Review of a minibinder against a Fodinibius DUF4402 protein

The binder covered a surface of exposed strand edges and neighbouring loops on a DUF4402 domain-containing protein from Fodinibius. It was a 73-residue minibinder made of one strand and two helices. Every structure here was computed, and every judgement of binding came from a prediction rather than a measurement.

Target sequence, possibly one domain of the protein: MTSILNTIKTGSLPFWALLLVLLFPCYSNGQFIDLTLEISPRISAQTEQFLDFGTITTNSGQKTIEFGSPDMGIFSITALENQTLLLQIDMPAELRHNDPSVTDVVPISLFSRYGYSRQNFQESLPLQNEIGNIRVEPNPAPSPWNTLYLFIYGSVNIGNISDGMYSSNISLNVEYI

Starting binder sequence: NGVDEGGRKRSLTFNLKPPESPEALAEMLEAELAEVEAALDSEDPLERSWAREQRAELLERLREVRREIAAQQ

The two are predicted to dock like this:
């Protein structure tokens, strides 16, 4: 397209270069099928039941909250029916004292299972390596939203540490795939 | 708020222990309710549907916590 080059004067840019510049932002935004998909449907989650090992007393040894215990952690995830979620849980390795000047920690070992009913938690499946592809089941009600449950349980080891309140967090990373 | 806001991934952080008091739990639920109520006016029907269902659940939980607070006074 030599005629395009001839129409560009002191600007020194050939018309083809101007097309490339215009196309280049469009090509950079050509990955923007992802940008138009950035408005993904909601994924929300709630704590249904906290995982609480209670007040920590020094040299108490191992304290275990078993799967199915009334004290196990229960978390719910609400997402679109018939979609698949990539779910990944970052488990803490330790609980930390509420007083930041206390450097003592409580080692913790947690496990996870997932299911579709809080009442029928025994039908849950282990989330091996704290990651998995989990389908959100169809909702028999007219709502397009359905719920998935996470059950968190495990043990702490309480050695020679300061008495007090120890806590930590889990991070749940989730996306539609 | 998650760390990844690219629209494909969401990070959610959960405290393992409950808030220290039912008043603190109520404040937490009220903050969640405010976010949900903002979505009731969304132009996206899926957002409004989500917001209606979440609002109903949060209000029921709030009623229970507020009943507990009143019983302690």
């Amino acid at each position: 397209m030599t005629s395009i080059l001839n129409t560009i004067k002191t600007g020194s840019l050939p018309f083809w270069a101007l097309l490339l510049v215009l196309l280049f932002p469009c090509y950079s935004n050509g990955q923007f099928i992802d940008l138009t998909l950035e408005i993904s449907p909601r994924i929300s989650a709630q704590t249904e039941q906290f995982l609480d090992f209670g007040t920590i007393t020094t040299n108490s040894g191992q304290k275990t909250i078993e799967f199915g215990s009334p004290d196990m952690g229960i978390f719910s995830i609400t997402a679109l029916e018939n979609q698949t979620l990539l779910l990944q849980i970052d488990m803490p390795a330790e609980l930390r004292h509420n007083d930041p000047s206390v450097t003592d920690v409580v080692p913790i070992s947690l496990f996870s299972r997932y299911g579709y009913s809080r009442q029928n938690f025994q039908e849950s499946l282990p989330l091996q390596n704290e990651i998995g592809n989990i389908r959100v089941e169809p909702n028999p009600a007219p709502s397009p939203w359905n719920t998935l449950y996470l059950f968190i349980y495990g043990s702490v080891n309480i050695g020679n540490i300061s008495d007090g309140m120890y806590s930590s967090n889990i991070s749940l990373n989730v996306e539609y795939i | 708020n998650g760390v990844d806001e690219g629209g494909r991934k969401r990070s959610l952080t959960f405290n393992l222990k409950p808030p220290e008091s039912p008043e603190a739990l109520a404040e937490m639920l009220e903050a969640e309710l405010a976010e949900v109520e903002a979505a009731l006016d969304s132009e996206d029907p899926l957002e409004r549907s989500w917001a209606r269902e979440q609002r109903a659940e949060l209000l029921e939980r709030l009623r229970e916590v507020r009943r507990e607070i009143a019983a302690q006074q």

At the start, the binder's strand paired through its backbone with target Ile170, Leu172 and Val174, and the following loop crossed target Phe50 to Asp52. The helices lay over target Arg42 to Thr47 and reached target Trp145. Each mutant was made from, and compared with, the current lead, initially this design. Replacements always refer to the binder.

Mutant 1 had phenylalanine in place of Arg10 and isoleucine in place of Pro18. Arg10 had hydrogen-bonded to the backbone of target Ile43 and Val174, and Pro18 had rested on target Phe50 and Asp52. Against the current lead, the mutant likely lost on binding and was dropped. The binder adopted a different pose, with Phe10 among target Ile43, Phe75 and Leu172, and Ile18 over by target Ile56 and Tyr166. The new hydrophobic contacts apparently did not make up for the original arrangement.

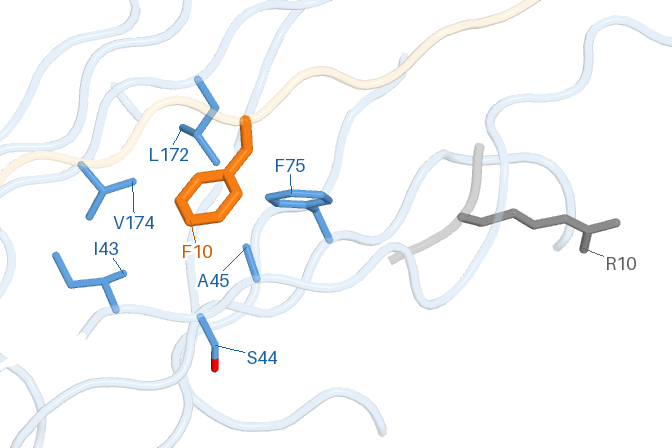
Phenylalanine in place of Arg10 near target Ile43, Phe75 and Leu172, with the old binder laid onto the new pose, the old side chain gray, the new one orange and target residues blue. Throughout, dashed lines are the polar contacts of just the one model drawn; the text follows the consensus of the predictions, so the two can differ.

Mutant 2 had phenylalanine in place of Glu20, which had no steady target contact, and arginine in place of Ser49, which had hydrogen-bonded to target Trp145. The interface was predicted to become much weaker, and the lead stayed. No reliable pose emerged, so there were no new contacts to read. Arginine may have been too large for the serine's site, but neither replacement was tested alone.

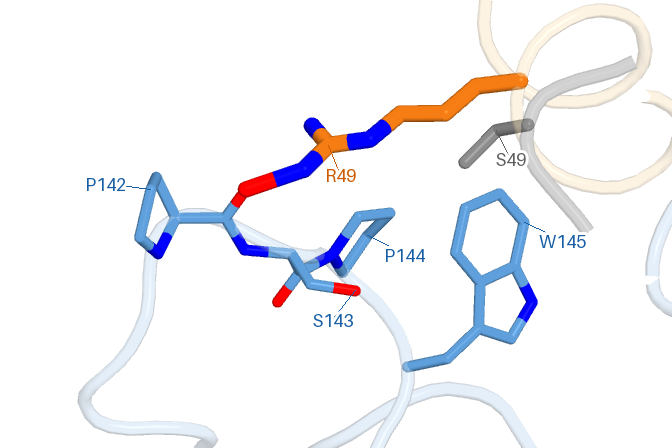
Arginine in place of Ser49, with target Pro142 to Trp145.

Mutant 3 had arginine in place of Lys17 and phenylalanine in place of Ala39. Lys17 had formed a salt bridge with target Asp52 and leaned on target Ser167, while Ala39 had only grazed target Arg42. The predicted verdict was a gain, and this became the current lead. Arg17 kept the lysine's contacts and added target Met165, Phe39 packed against target Arg42, and binder Gln54 gained a hydrogen bond to target Ser44. Both larger side chains plausibly covered more surface, though the credit could not be divided.

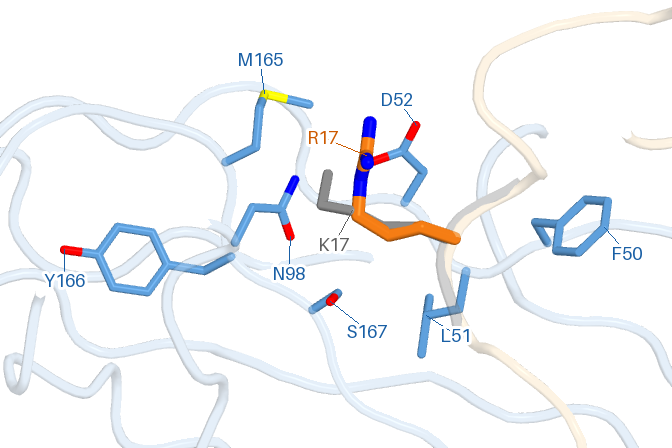
Arginine in place of Lys17, with target Asp52, Met165 and Ser167.

Mutant 4 had alanine in place of Arg67, a second-helix residue with no lasting target contact. It showed essentially no change in predicted affinity and was not kept. Alanine also made no steady contact, consistent with a position outside the interface.

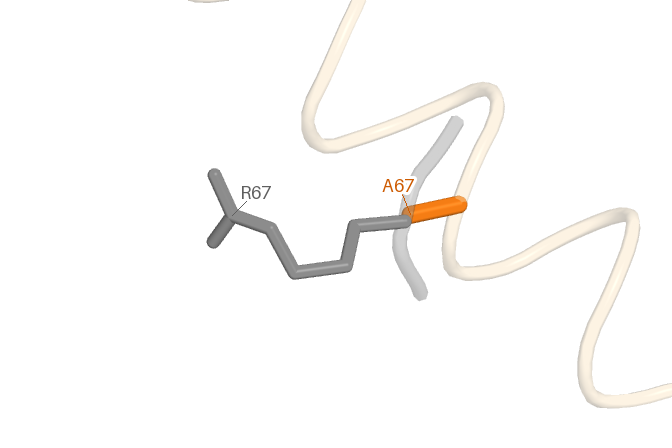
Alanine in place of Arg67, with no target residue near enough to draw.

Mutant 5 had valine in place of Arg8 and leucine in place of Arg17. Arg8 had brushed target Val174 and Glu175, and Arg17 had paired with target Asp52 beside Met165 and Ser167. The modelled consequence was greatly weakened binding, so the lead held. Val8 met target Ser40 and Leu17 met target Leu95, but the salt bridge was gone, as was the hydrogen bond from binder Glu32 to target Gln46. Losing the charge pair probably contributed, although Val8 may have shared the blame.

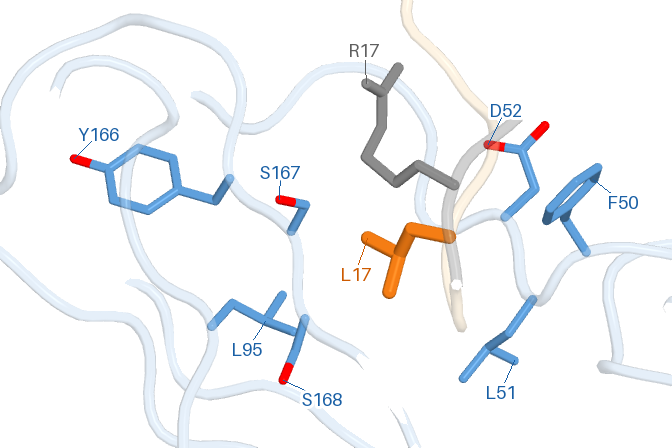
Leucine in place of Arg17, with target Asp52, Leu95 and Ser167.

Mutant 6 had proline in place of Asn15, which had lightly touched target Phe50, Phe75, Ser168 and Asn169 at the end of the binder's strand. It likely won on binding and became the current lead. Proline itself made little contact. Farther along the strand, binder Arg8 gained backbone pairing and packing with target Tyr176, while binder Leu12 and Phe14 lost some packing. Proline restricts the backbone and may have set the strand in a more favorable path.

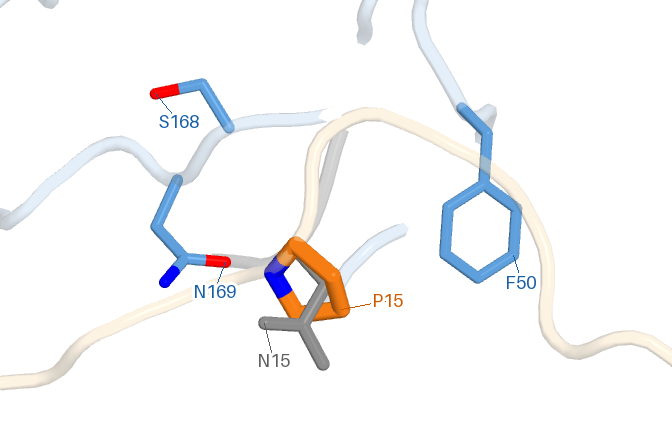
Proline in place of Asn15, with target Phe50, Ser168 and Asn169.

Mutant 7 again had alanine in place of Arg67, which was still clear of the target in the new lead. The interface was predicted to become neither stronger nor weaker, and the arginine stayed. Alanine once more found no steady partner.

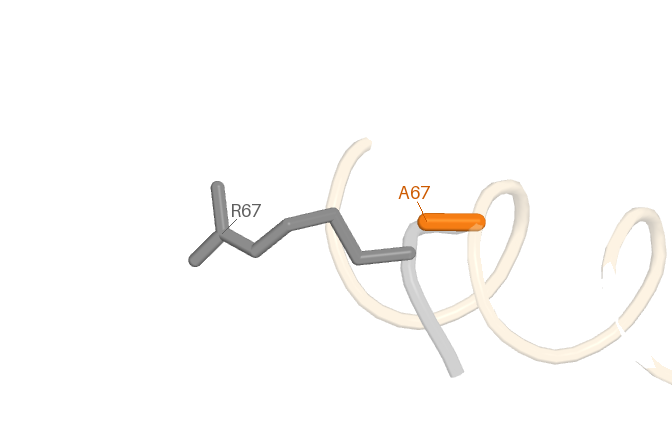
Alanine in place of Arg67 in the Pro15 background, with no target residue within drawing range.

Mutant 8 had arginine in place of Lys9, which had lain against target Glu175. The computed verdict was neutral, and the lead was unchanged. Arg9 formed a salt bridge with that glutamate, while binder Arg8 traded packing on target Tyr176 for a hydrogen bond to its backbone. The trade may have cancelled any benefit, or the charge pair may have been too exposed to water to add much.

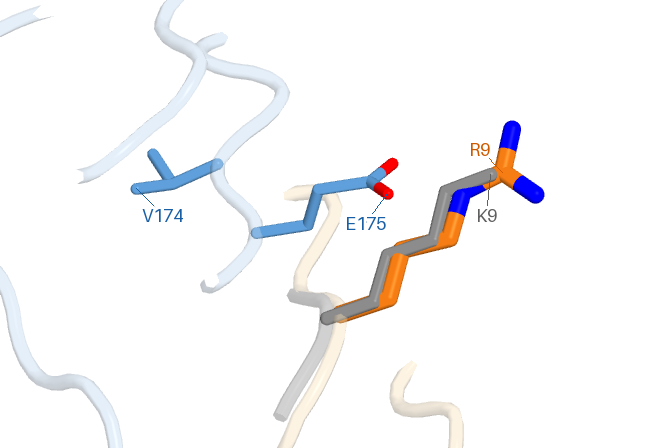
Arginine in place of Lys9, with target Val174 and Glu175.

Mutant 9 had phenylalanine in place of Trp50, which had packed against target Arg42, Ser44 and Trp145. Predicted affinity was about the same, and tryptophan was retained. Binder Phe50 kept those contacts and also reached target Ile43, suggesting that either aromatic ring could fill the site.

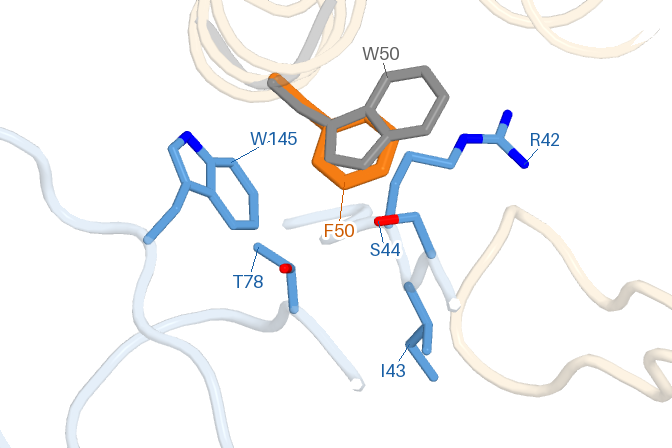
Phenylalanine in place of Trp50, with target Arg42, Ile43, Ser44 and Trp145.

Mutant 10 had methionine in place of Arg10, leucine in place of both Ser11 and Asp44, and histidine in place of Arg61. Arg10 had hydrogen-bonded to the backbone of target Ile43 and Val174, Ser11 had bonded to target Asn173, and Asp44 had skimmed target Ile39 and Ser40. Arg61 had engaged target Gln46, Thr47 and Glu48. The predicted consequence was sharply weakened binding, and the mutant was set aside. Met10 kept the strand pairing but lost the bond to target Ile43, while the other new residues made only faint contact. The combined loss of polar contacts, including binder Glu32 to target Gln46, was the probable cause.

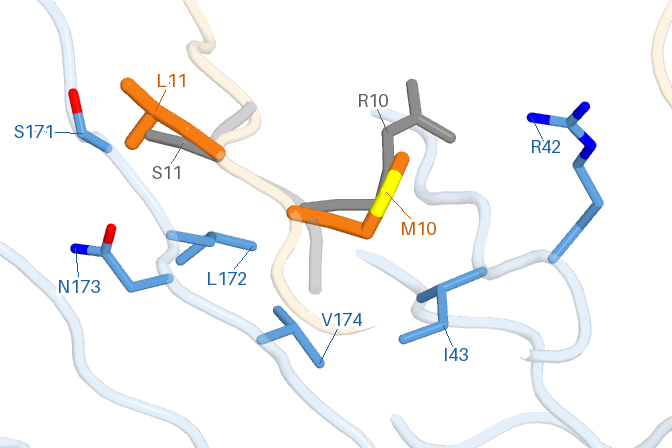
Methionine in place of Arg10 and leucine in place of Ser11, with target Ile43, Asn173 and Val174.

Mutant 11 had isoleucine in place of Leu12 and alanine in place of Leu46. Leu12 had packed on target Ala45 and paired with the backbone of target Leu172, and Leu46 had rested on target Trp145. The mutant likely lost on binding by a wide margin and was discarded. Ile12 kept the leucine's contacts, and Ala46 touched target Pro144 and bonded through its backbone to target Trp145. The hydrogen bonds from binder Ser49 to target Trp145 and binder Glu32 to target Gln46 disappeared. The helices may have settled differently, but neither replacement could be singled out.

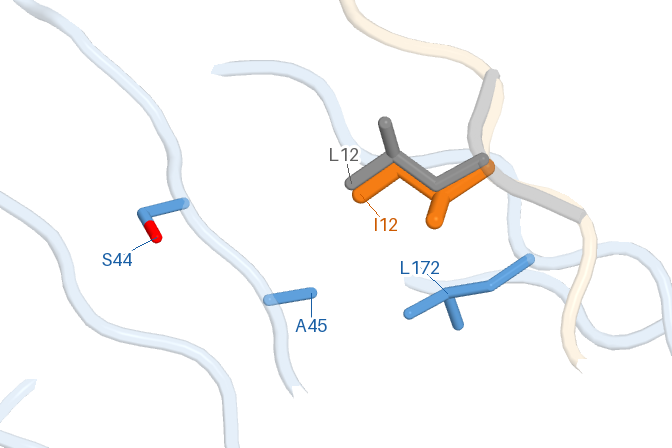
Isoleucine in place of Leu12, with target Ser44, Ala45 and Leu172.

Mutant 12 had glutamate in place of both Arg8 and Pro45, phenylalanine in place of Glu47 and isoleucine in place of Leu58. Arg8 had held target Ser40 and Tyr176, and Glu47 had formed a salt bridge with target Arg42. Pro45 had no steady partner, and Leu58 had grazed target Gln46. The modelled interface became far weaker, leaving the lead in place. Glu8 lost the pairing with target Tyr176, and Phe47 lay along target Ile39 to Arg42 without the salt bridge, while contacts at binder positions 45 and 58 were unchanged. Binder Glu32 and Leu46 also released target Gln46 and Trp145, respectively. The added packing seemingly could not offset these losses.

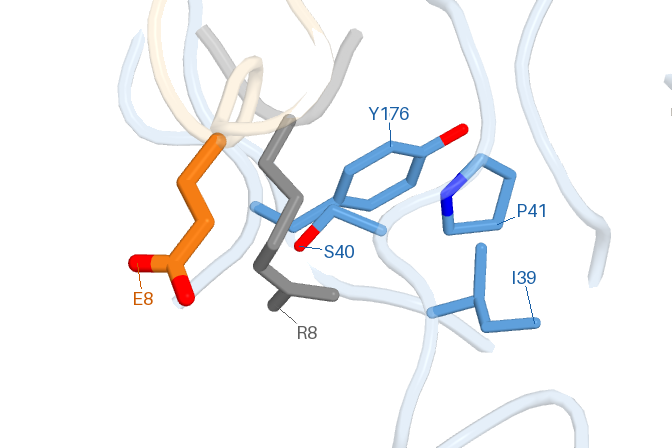
Glutamate in place of Arg8, with target Ser40, Pro41 and Tyr176.

Mutant 13 had serine in place of Asp44, which had been in slight contact with target Ile39 and Ser40, and tyrosine in place of Leu46, which had sat on target Trp145. The predicted verdict was a loss, and neither was kept. Binder Ser44 made no steady contact, while Tyr46 packed on both target Leu80 and Trp145. These contacts did not explain the result.

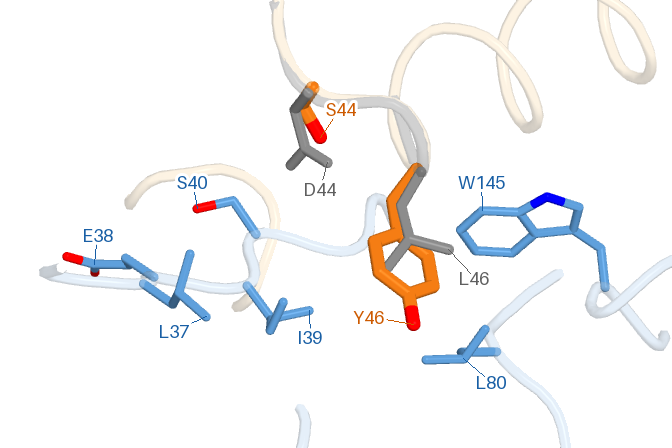
Tyrosine in place of Leu46 and serine in place of Asp44, with target Ile39, Ser40, Leu80 and Trp145.

Mutant 14 had alanine in place of Arg61. The arginine had packed on target Gln46, hydrogen-bonded to the backbone of target Thr47 and formed a salt bridge with target Glu48. The mutant showed a large loss in predicted affinity and was dropped. Alanine no longer held the target, and binder Glu32 lost its bond to target Gln46. This lone replacement suggested that a long, positive side chain here anchored the helices.

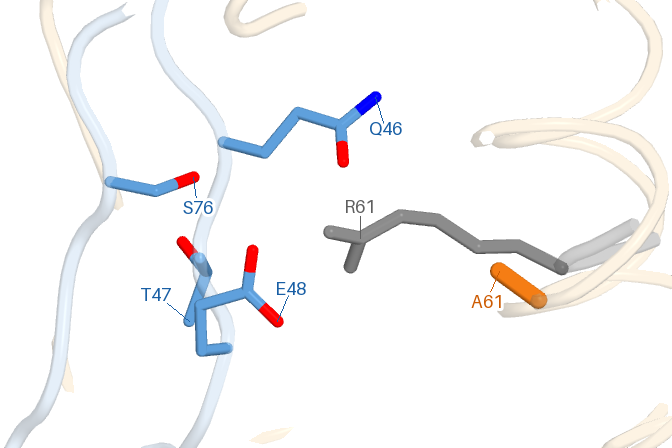
Alanine in place of Arg61, with target Gln46, Thr47 and Glu48.

Mutant 15 had phenylalanine in place of Leu12, proline in place of Ala38, and lysine in place of both Glu57 and Arg61. Leu12 had contacted target Ala45 and Leu172, and Arg61 had held target Gln46 to Glu48. Ala38 and Glu57 had no steady partners. The computed consequence was strengthened binding, making this the current lead. Phe12 spread over target Ile43, Ser44, Ala45, Leu172 and Val174, while Pro38 stayed off the target. Both lysines formed salt bridges with target Glu48. Lys57 also packed on target Gln46 and bonded to target Ser76, and Lys61 kept the bond to target Thr47. Fuller packing and better charge matching were both plausible, but neither was isolated.

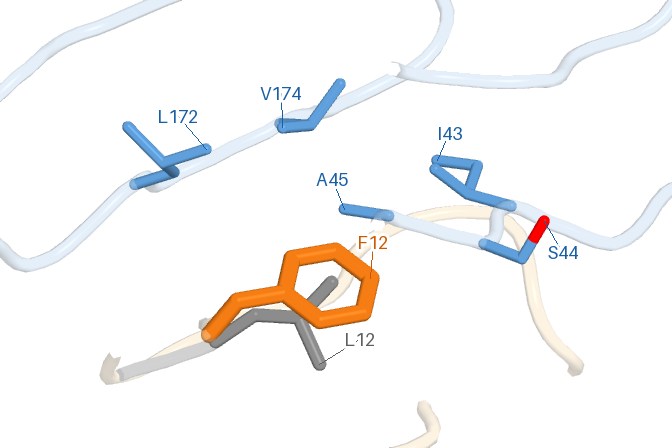
Phenylalanine in place of Leu12, with target Ile43, Ser44, Ala45, Leu172 and Val174.

Mutant 16 had tyrosine in place of Phe12, asparagine in place of Pro15, glycine in place of Arg17 and arginine in place of Lys61. Phe12 had filled the patch around target Ala45, and Pro15 had hardly touched the target. Arg17 and Lys61 had paired with target Asp52 and Glu48, respectively. The mutant likely lost on binding, and the lead stood. Tyr12 bonded to the backbone of target Ile43 but covered less of the patch, and Asn15 bonded through its backbone to target Asn169. Gly17 made little contact, and Arg61 hydrogen-bonded to target Gln46 and Thr47 without a salt bridge. The new hydrogen bonds probably did not repay the lost packing and charge pairs.

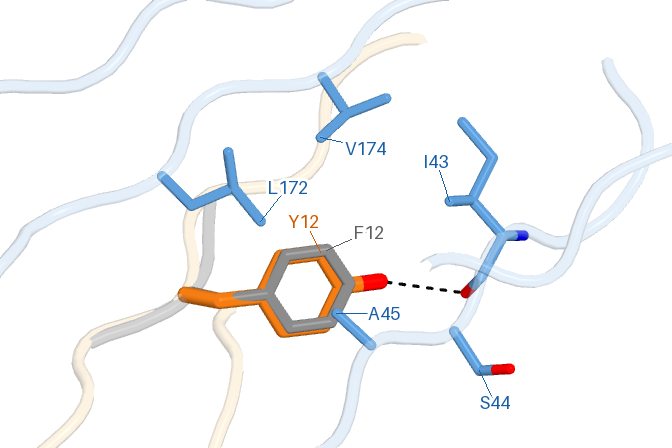
Tyrosine in place of Phe12, with target Ile43, Ala45, Leu172 and Val174.

Mutant 17 had lysine in place of Pro15, isoleucine in place of Leu16, glycine in place of Asp44 and glutamine in place of Lys57. Pro15 had made only light contact, and Leu16 had paired with the backbone of target Leu51 and Ser168. Asp44 had by then engaged target Ile39 and Ser40, and Lys57 had held target Gln46, Glu48 and Ser76. The interface was predicted to become weaker, and the mutant was not kept. Lys15 added nothing, and Ile16 kept its packing but lost the pairing with target Leu51. Gly44 let go of the target, and Gln57 merely brushed target Thr78. Any of these changes could have contributed.

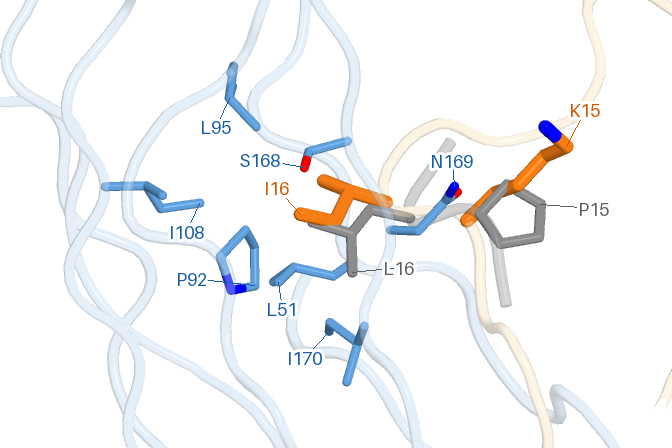
Isoleucine in place of Leu16 and lysine in place of Pro15, with target Leu51, Ser168, Asn169 and Ile170.

The best design overall was mutant 15, which also carried the replacements of mutants 3 and 6. It was predicted to bind far better than the start, with a confidently modelled interface.

Final binder sequence: NGVDEGGRKRSFTFPLRPPESPEALAEMLEAELAEVEPFLDSEDPLERSWAREQRAKLLEKLREVRREIAAQQ

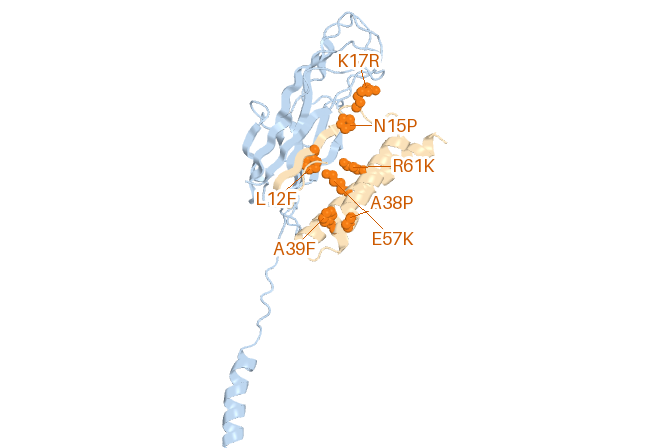
The final complex, with the target pale blue, the binder pale orange and the side chains that differ from the start as orange spheres.

The predictions favored a binder strand paired along target Ile170 to Tyr176, with phenylalanines at binder positions 12 and 14 covering the hydrophobic patch around target Ala45 and Leu172. Binder Pro15 helped on its own, and binder Leu16 continued the pairing to target Leu51 and Ser168. Long, positive side chains suited binder position 17, facing target Asp52, and positions 57 and 61, facing target Glu48, with the clearest evidence at 61. Around target Arg42 and Trp145, the favored design had Phe39, Leu46, Glu47, Ser49 and an aromatic ring at position 50, where tryptophan and phenylalanine served about equally. Binder position 9 accepted lysine or arginine, and position 67 tolerated alanine.

The predictions argued against removing the positive charge at binder position 17 or 61, and against trading polar contacts for hydrophobic bulk. Mutants that altered binder Arg8, Arg10, Asp44 or Leu46 all fared worse, though always with other replacements present. The hydrogen bond from binder Glu32 to target Gln46 was missing in every large predicted loss that yielded a pose, so it appeared worth preserving, whether as a cause of good fit or a sign of it.